# Nanobody design against a Simiduia YheU family protein

The target is a YheU family protein from Simiduia, possibly a single domain of it.

Target sequence: MIVIPPEQLPPETLQALIEEFVTRDGTDYGEQEVDLATKVTQLREQLRRKQVLIVYDLGAEQANLMTRETYQQQVEQLQAQAPD

Starting nanobody (VHH): QVKLEESGGGLVQAGRSLRLSCAASEHGFGDYLFGWFRQAPGKERESVAVIFAGDGETSYADSVKGRFTISRDNAKKTLYLQMNSLKPEDTAVYYCAAFDFARLRPSSWGQGTQVTVSS

A model of the two together, with the target as the first chain:
């Protein structure tokens, strides 16, 4: 897994990734329109503070966002086991 | 597309050091993340160390922190991995790779160089 600092991504790529992540929680016309801008702002602040990380998974060939704590747990599990 | 070619691998005794090199083509060297990855027999390829284009920020796998150092020379278009205090567990084929941030995926890989650490 590779941790990508947000500032390394093109602004358009970063924005699309953030929007994709915040919309995964569910879809609701009213909630999505009002909450999207708020959730994007909150997530950008969490990324700035490094509370949430952008992580690229080589095996899945996918980028994802996860908390720093979740990332640490996954790294520890990979080192304790023979990961595939 | 960036073309990558690794060198510097070999057989080395545990506790010793090796330095790997990755020569890149002239195209886009400063525009990519570069990294060292390794694959031991029967295992999936894992990240070892990465260096980012911007501030030259680095990230290391916990298993190599304090022992391995990634660096690059933009004038020579070369990526380096200094591997100190080598352990038998470091035995693997080592690859360098370029990562395409616009597509969020690796864009090219080197051929790999074998590192074997004997006890």
């Amino acid at each position: 897994m590779i941790v990508i600092p947000p500032e390394q991504l093109p602004p358009e790529t970063l924005q699309a990734l953030i929007e994709e992540f915040v919309t995964r929680d569910g879809t609701d016309y009213g909630e999505q329109e009002v909450d999207l801008a708020t959730k994007v702002t909150q997530l950008r602040e969490q990324l700035r503070r490094k509370q949430v990380l952008i992580v690229y998974d080589l095996g899945a060939e996918q980028a994802n966002l996860m908390t720093r704590e979740t990332y640490q747990q996954q790294v520890e599990q990979l080192q304790a086991q023979a990961p595939d | 597309q960036v073309k990558l070619e690794e060198s510097g691998g070999g057989l080395v005794q545990a506790g010793r050091s090796l330095r790997l090199s990755c020569a890149a083509s002239e195209h886009g060297f400063g525009d990519y993340l570069f990294g060292w990855f390794r694959q031991a027999p029967g295992k999936e390829r894992e990240s070892v160390a990465v260096i980012f284009a911007g501030d030259g920020e680095t990230s290391y796998a916990d298993s190599v922190k304090g022992r391995f150092t990634i660096s690059r020379d933009n004038a020579k278009k070369t990526l380096y991995l200094q591997m100190n205090s080598l352990k038998p567990e470091d035995t693997a084929v080592y690859y360098c790779a370029a990562f395409d941030f616009a597509r969020l995926r690796p864009s090219s890989w080197g051929q790999g160089t074998q590192v074997t650490v004997s006890s």

The target site comprises the N-terminal stretch from Met1 to Pro10, helical Thr13 and Leu17, and strand residues Tyr56 and Glu61 to Ala63, with Leu58 in the intervening loop. Numbering is sequential along each chain, rather than by an antibody scheme.

All structures and binding effects here are predicted, not measured. Each variant makes replacements in the incumbent, the best nanobody so far, and is compared with it.

## 1. Position 57 in CDR2

Glu57→Lys is computed to be about neutral. Neither the starting nanobody nor this charge-reversed variant has a reliable placement on the target, so no contacts can be assigned. The start remains the incumbent.

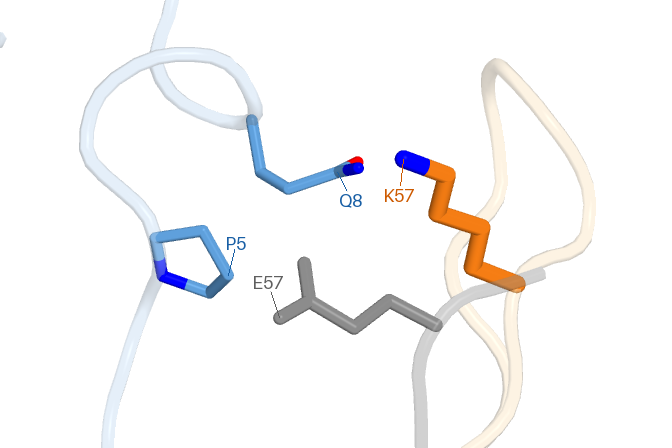
Glu57→Lys near target Pro5 and Gln8, with the old side chain gray, the new one orange and target residues blue. Here and below, any dashes link polar atoms that lie close in one sampled model; some don't hold up in repeat predictions, and the text doesn't count them.

## 2. Positions 53 and 55 in CDR2, 99 and 105 in CDR3

Ala53→His/Asp55→Ser/Phe99→Trp/Arg105→Leu leaves predicted binding essentially unchanged. Removing charges and enlarging an aromatic ring does not settle the binding mode, and the set is dropped.

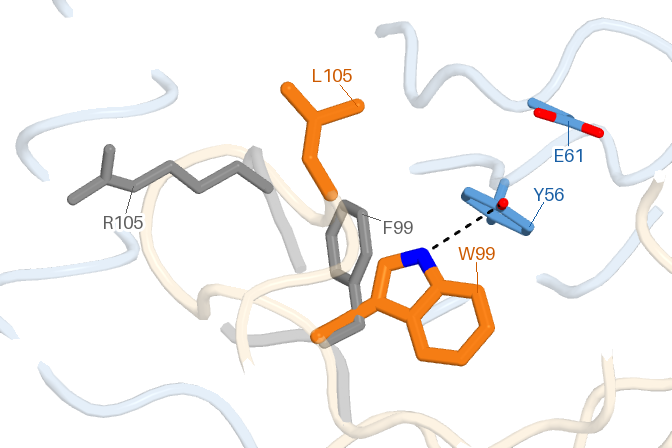
Phe99→Trp/Arg105→Leu near target Tyr56 and Glu61, with the old binder laid onto the new pose.

## 3. Position 33 in CDR1, 101 in CDR3

Leu33→Pro/Phe101→Tyr is also computed to make little difference. With a more constrained backbone and an added hydroxyl, the docking stays uncertain. Neither replacement is kept.

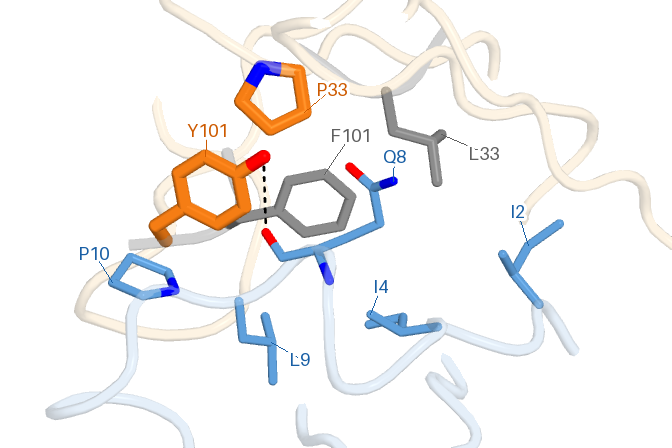
Leu33→Pro/Phe101→Tyr with target Ile2, Ile4, Gln8, Leu9 and Pro10.

## 4. Positions 101 and 105 in CDR3

Phe101→Ser/Arg105→Pro is computed to be unfavorable and is discarded. It strips large side chains from the loop, but there is no dependable complex to explain the result.

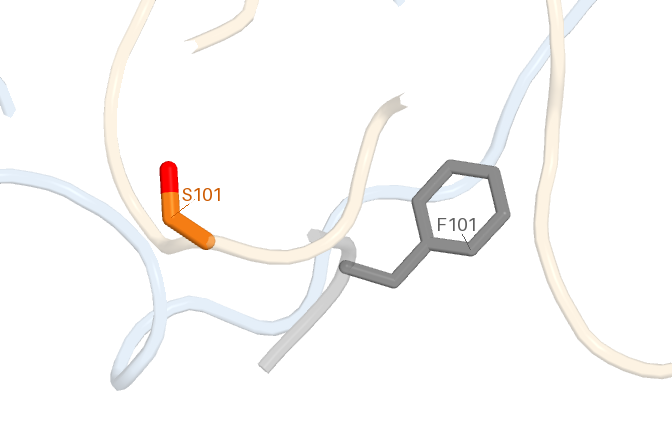
Phe101→Ser, with the old binder laid onto the new pose and no target residue close enough to draw.

## 5. Position 32 in CDR1, 52 in CDR2

Tyr32→Leu/Phe52→Tyr is computed to be favorable and becomes the incumbent. A credible complex now appears. Binder Tyr52 lies against target Val3 and Pro5 and hydrogen-bonds to the Val3 backbone, while binder Leu32 has no persistent contact. The new hydroxyl may help anchor the nanobody, although neither replacement is tested alone.

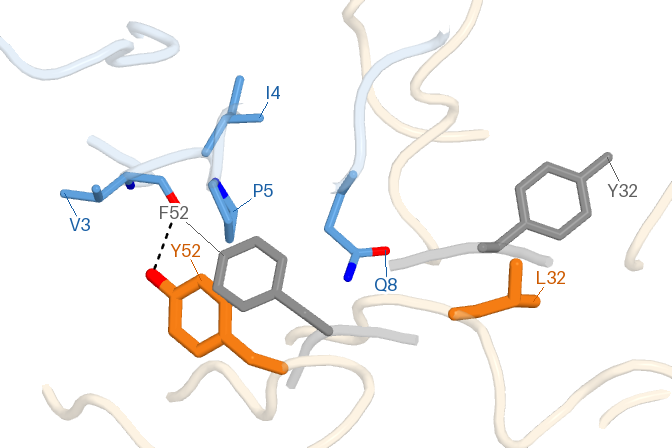
Tyr32→Leu/Phe52→Tyr with target Val3, Ile4, Pro5 and Gln8.

## 6. Position 53 in CDR2, 99 in CDR3

For Ala53→Ser/Phe99→Glu, the computed effect is strongly unfavorable. In the incumbent, Ala53 only grazes target Gln8, while Phe99 rests on target Ile4 and Tyr56. The variant loses its defined placement and is rejected. Burying a carboxylate against that hydrophobic patch is a plausible cause, though Ser53 could contribute.

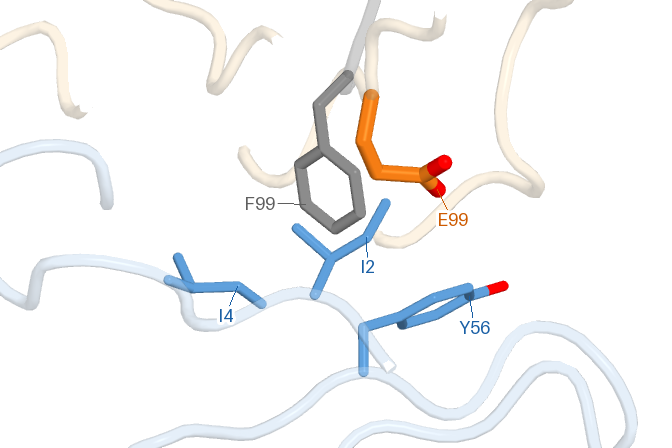
Phe99→Glu with target Ile2, Ile4 and Tyr56.

## 7. Position 33 in CDR1

Leu33→Met on its own is computed to be favorable. The binder's leucine merely brushes target Ile2, Val3 and Pro5, whereas methionine packs against target Ile4. Its longer, unbranched side chain probably reaches this nonpolar surface more easily. Met33 is carried forward.

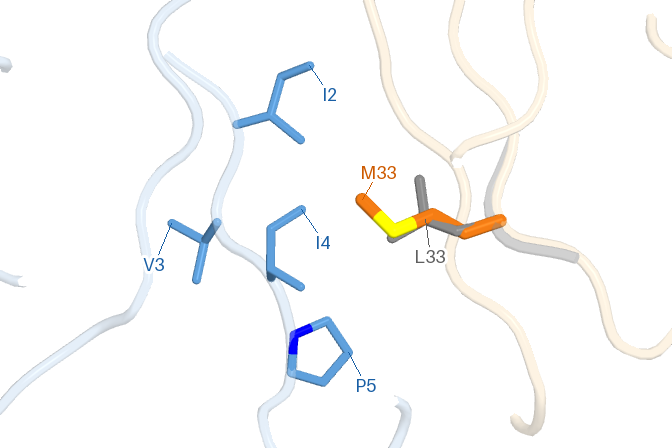
Leu33→Met with target Ile2, Val3, Ile4 and Pro5.

## 8. Position 53 in CDR2, 99 and 101 in CDR3

Ala53→Leu/Phe99→Ile/Phe101→Arg is computed to be unfavorable. Binder Leu53 makes no lasting contact, and Ile99 only skims target Tyr56. Binder Arg101 gives up the phenylalanine's packing on target Ile4, Gln8 and Leu9 for contact with Pro10 and a hydrogen bond to the Gln8 backbone.

The nanobody shifts, gaining framework contacts but losing its Met33 packing on target Ile4 and its Tyr52 hydrogen bond. These losses may outweigh the gains, and the incumbent stays.

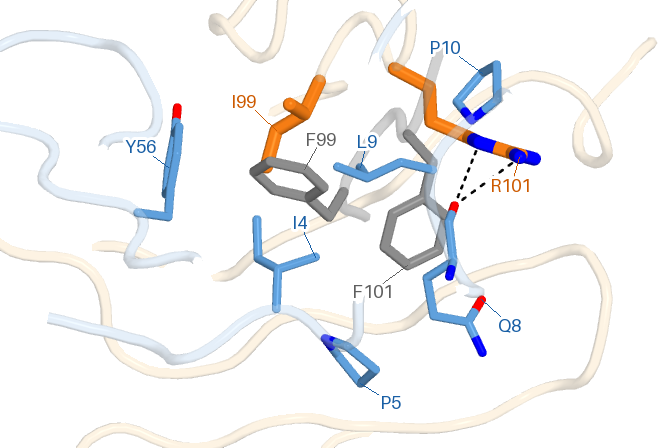
Phe99→Ile/Phe101→Arg with target Ile4, Gln8, Leu9, Pro10 and Tyr56.

## 9. Position 54 in CDR2, 99, 101 and 102 in CDR3

Gly54→Val/Phe99→Ile/Phe101→Arg/Ala102→Arg is computed to be favorable, and the whole set is adopted. The complex rearranges, with binder Ile99 now nestled against target Ile2, Tyr56 and Leu58, and Arg101 again engaging target Gln8 and Pro10.

Where glycine had no stable contact, binder Val54 packs on target Gln8 and hydrogen-bonds to it through its backbone. The backbone of binder Arg102 bonds to target Thr13, which alanine only grazed. Since variant 8 shares Ile99 and Arg101, their value appears to depend on the accompanying replacements.

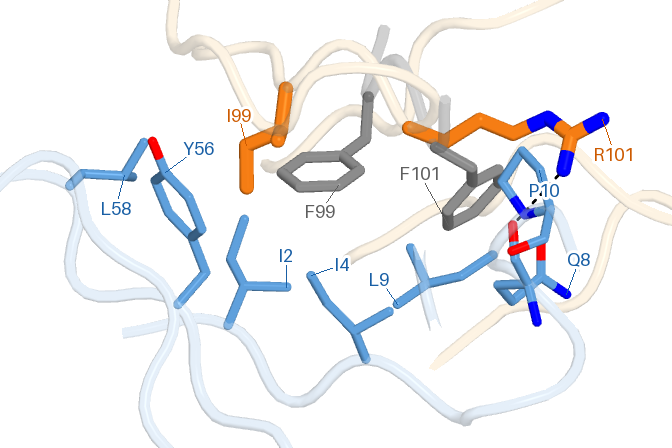
Phe99→Ile/Phe101→Arg with target Ile2, Gln8, Pro10, Tyr56 and Leu58.

## 10. Position 31 in CDR1, 105 in CDR3

Asp31→Arg/Arg105→Tyr is computed to be highly unfavorable and is dropped. The docking becomes uncertain, although binder Asp31 had no regular contact and Arg105 scarcely reached target Tyr56. The old contacts do not explain so large an effect.

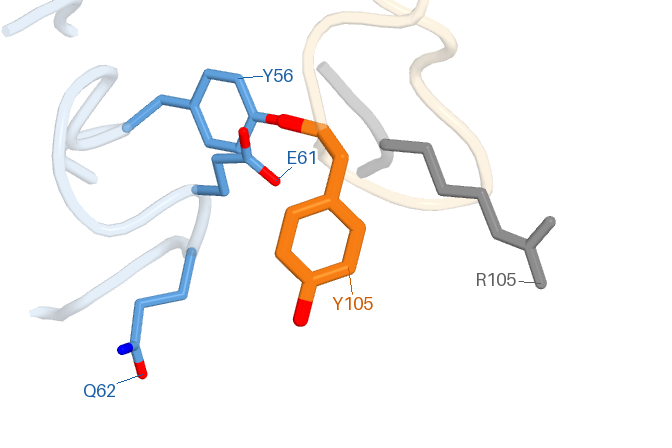
Arg105→Tyr with target Tyr56, Glu61 and Gln62.

## 11. Positions 50 and 52 in CDR2, 104 in CDR3

With Val50→Arg/Tyr52→Lys/Leu104→Ile, the computed change is again strongly unfavorable, and no reliable complex remains. The incumbent, which stays, sets Val50 against target Ile2 and Tyr52 against Val3, Pro5 and Gln8. Its Leu104 packs on target Thr13 and makes a backbone hydrogen bond to Tyr56. Positive charges probably suit the largely nonpolar N-terminal stretch poorly, but the branching of Ile104 may also matter.

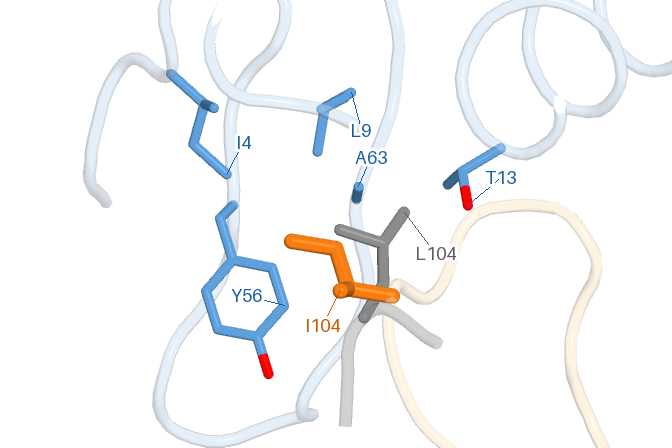
Leu104→Ile with target Ile4, Leu9, Thr13, Tyr56 and Ala63.

## 12. Position 30 in CDR1, 52 in CDR2, 102 in CDR3

Gly30→Ser/Tyr52→Leu/Arg102→Ala is computed to be markedly unfavorable and is rejected. The placement becomes unreliable. Leucine cannot reproduce the binder's Tyr52 hydrogen bond to target Val3, and alanine might alter the loop that meets target Thr13. Binder Gly30 had no sustained contact, but no single replacement can be blamed.

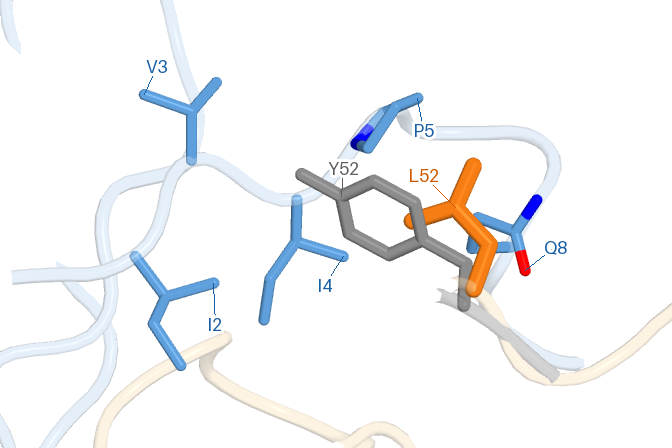
Tyr52→Leu near target Val3, Pro5 and Gln8, with the variant laid onto the earlier design's pose.

## 13. Positions 30 and 31 in CDR1

Gly30→Ser/Asp31→Arg is computed to be very unfavorable, so the incumbent stands. Neither position holds a target contact before or after. Yet the nanobody moves, and its Met33 packing on target Ile4 and Tyr52 bond to target Val3 disappear. An indirect effect through CDR1 shape or charge is possible.

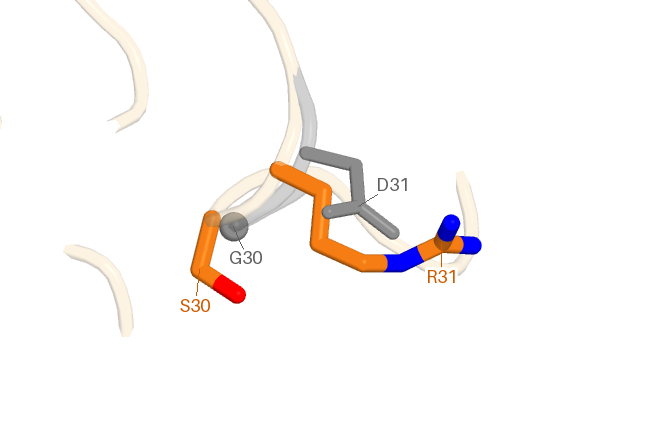
Gly30→Ser/Asp31→Arg, with the old binder laid onto the new pose and no target residue close enough to draw.

## 14. Position 105 in CDR3

Alone, Arg105→Tyr is computed to be unfavorable and is not kept. Like the arginine, the ring hardly touches target Tyr56, and it also brushes Glu61. Binder Ser107 gains contact with target Tyr56, but Pro106 leaves Tyr56 and Glu61, and Ile99 leaves Ile2. The cost seems to lie in disturbed neighbors.

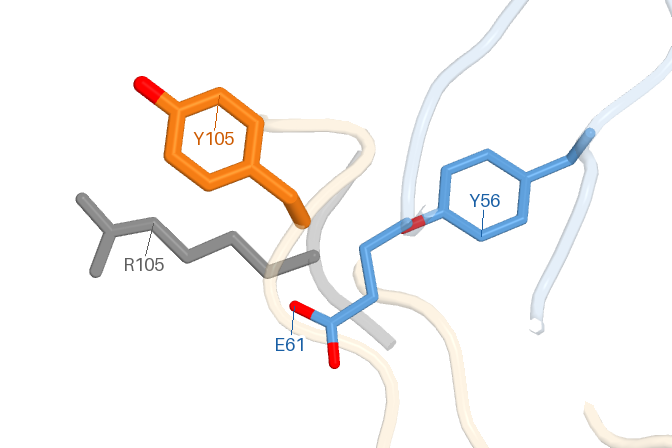
Arg105→Tyr with target Tyr56 and Glu61.

## 15. Positions 102 and 104 in CDR3

The computed effect of Arg102→Ile/Leu104→Tyr is strongly unfavorable, and the pair is discarded. Both original residues contact target Thr13, and the variant has no well-defined binding mode. Tyrosine may be too bulky here, or the β-branched isoleucine may distort the loop.

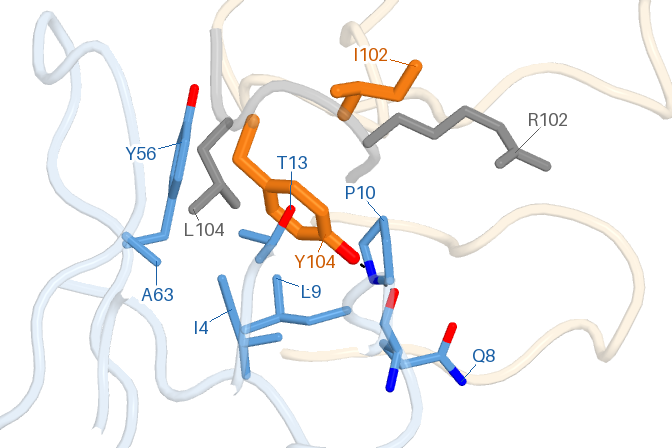
Arg102→Ile/Leu104→Tyr with target Leu9, Pro10, Thr13, Tyr56 and Ala63.

## 16. Positions 52 and 53 in CDR2, 105 in CDR3

Tyr52→Leu/Ala53→Ile/Arg105→Tyr is computed to be favorable and becomes the incumbent. The nanobody repositions. Its Leu52 packs on target Ile2 in place of the tyrosine's bond to Val3, its Ile53 loses the alanine's backbone bond to target Gln8, and its Tyr105 just reaches target Glu61.

Binder Met33 moves from target Ile4 to Ile2, while binder Leu32 settles onto Ile4 and Gln8. This new hydrophobic fit may explain the gain. Leu52 and Tyr105 both appear in earlier unfavorable variants, so the combination seems to matter.

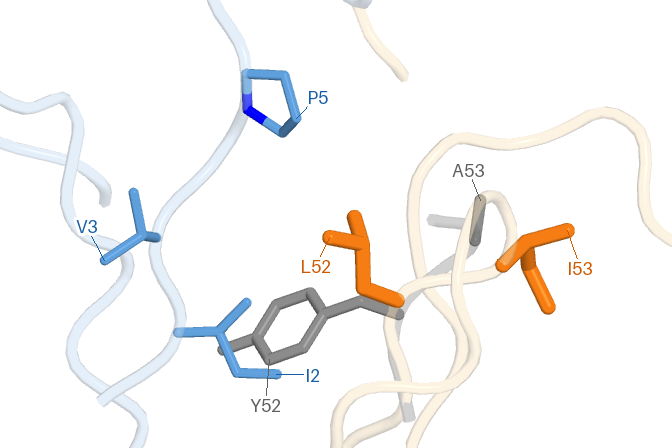
Tyr52→Leu/Ala53→Ile near target Ile2, Val3 and Pro5, with the old binder laid onto the new pose.

## 17. Position 54 in CDR2

Val54→Thr is computed to be unfavorable, and valine stays. Threonine keeps the packing on target Gln8 and adds a hydrogen bond to it. However, binder Arg101 loses a hydrogen bond to Gln8, and framework Phe37 leaves target Glu61. The hydroxyl may be competing with the arginine for the same partner.

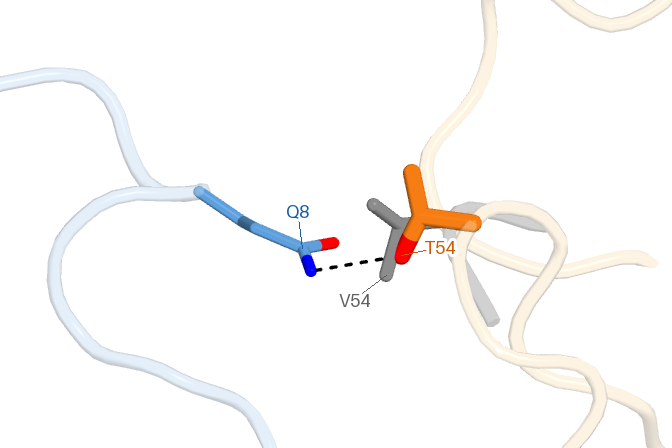
Val54→Thr with target Gln8.

## 18. Position 57 in CDR2

Glu57→Asp is computed to be roughly neutral and is not adopted. The binder's glutamate grazes target Ile2, and the shorter aspartate grazes Ile2 and Val3, consistent with a peripheral position.

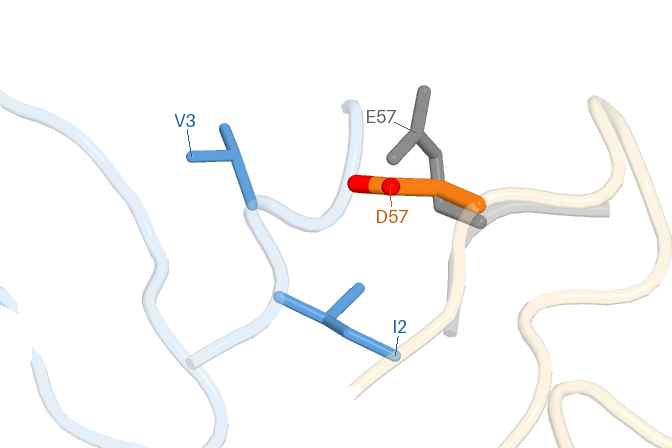
Glu57→Asp with target Ile2 and Val3.

## The final design

Variant 16 is the best overall, with a confidently modelled interface and predicted binding far better than the start's. It accumulates the replacements of variants 5, 7, 9 and 16, with position 52 ending as leucine.

Final sequence: QVKLEESGGGLVQAGRSLRLSCAASEHGFGDLMFGWFRQAPGKERESVAVILIVDGETSYADSVKGRFTISRDNAKKTLYLQMNSLKPEDTAVYYCAAIDRRRLYPSSWGQGTQVTVSS

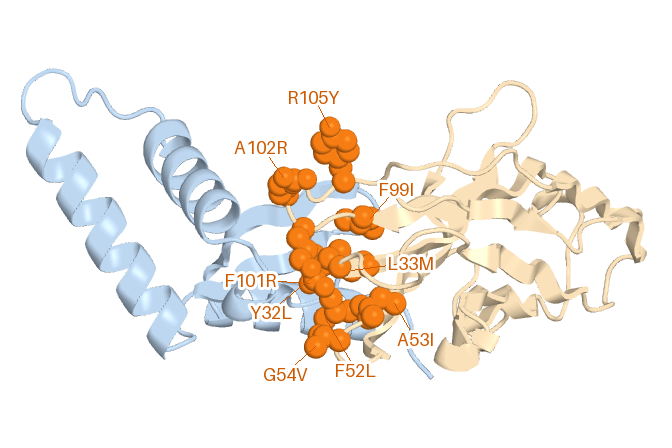
The final complex, with the target pale blue, the binder pale orange and side chains that differ from the start as orange spheres.

## What the target wants from a binder

The predictions favor nonpolar side chains over target Ile2, Ile4, Tyr56 and Leu58, supplied by binder Leu32, Met33, Val50, Leu52 and Ile99. Binder Leu104 similarly fits against target Leu9, Thr13, Leu17 and Ala63. At target Gln8, they favor packing from binder Val54 alongside hydrogen bonds from Arg101, which also meets target Pro10 and Thr13.

Unchanged residues complete the modelled interface. Framework Arg45 forms a salt bridge with target Glu61, which binder Phe37 and Pro106 pack against. The small, polar binder Ser47 hydrogen-bonds to target Glu61 and the Leu58 backbone, and binder Ser59 to the target's Met1 backbone.

The predictions disfavor threonine at binder position 54. More tentatively, since these replacements come only in groups, they argue against charges at 50, 52 and 99, replacing Leu104, and introducing Ser30 or Arg31. Replacements are best judged in combination, because one that fares poorly in one setting can belong to a favorable set in another.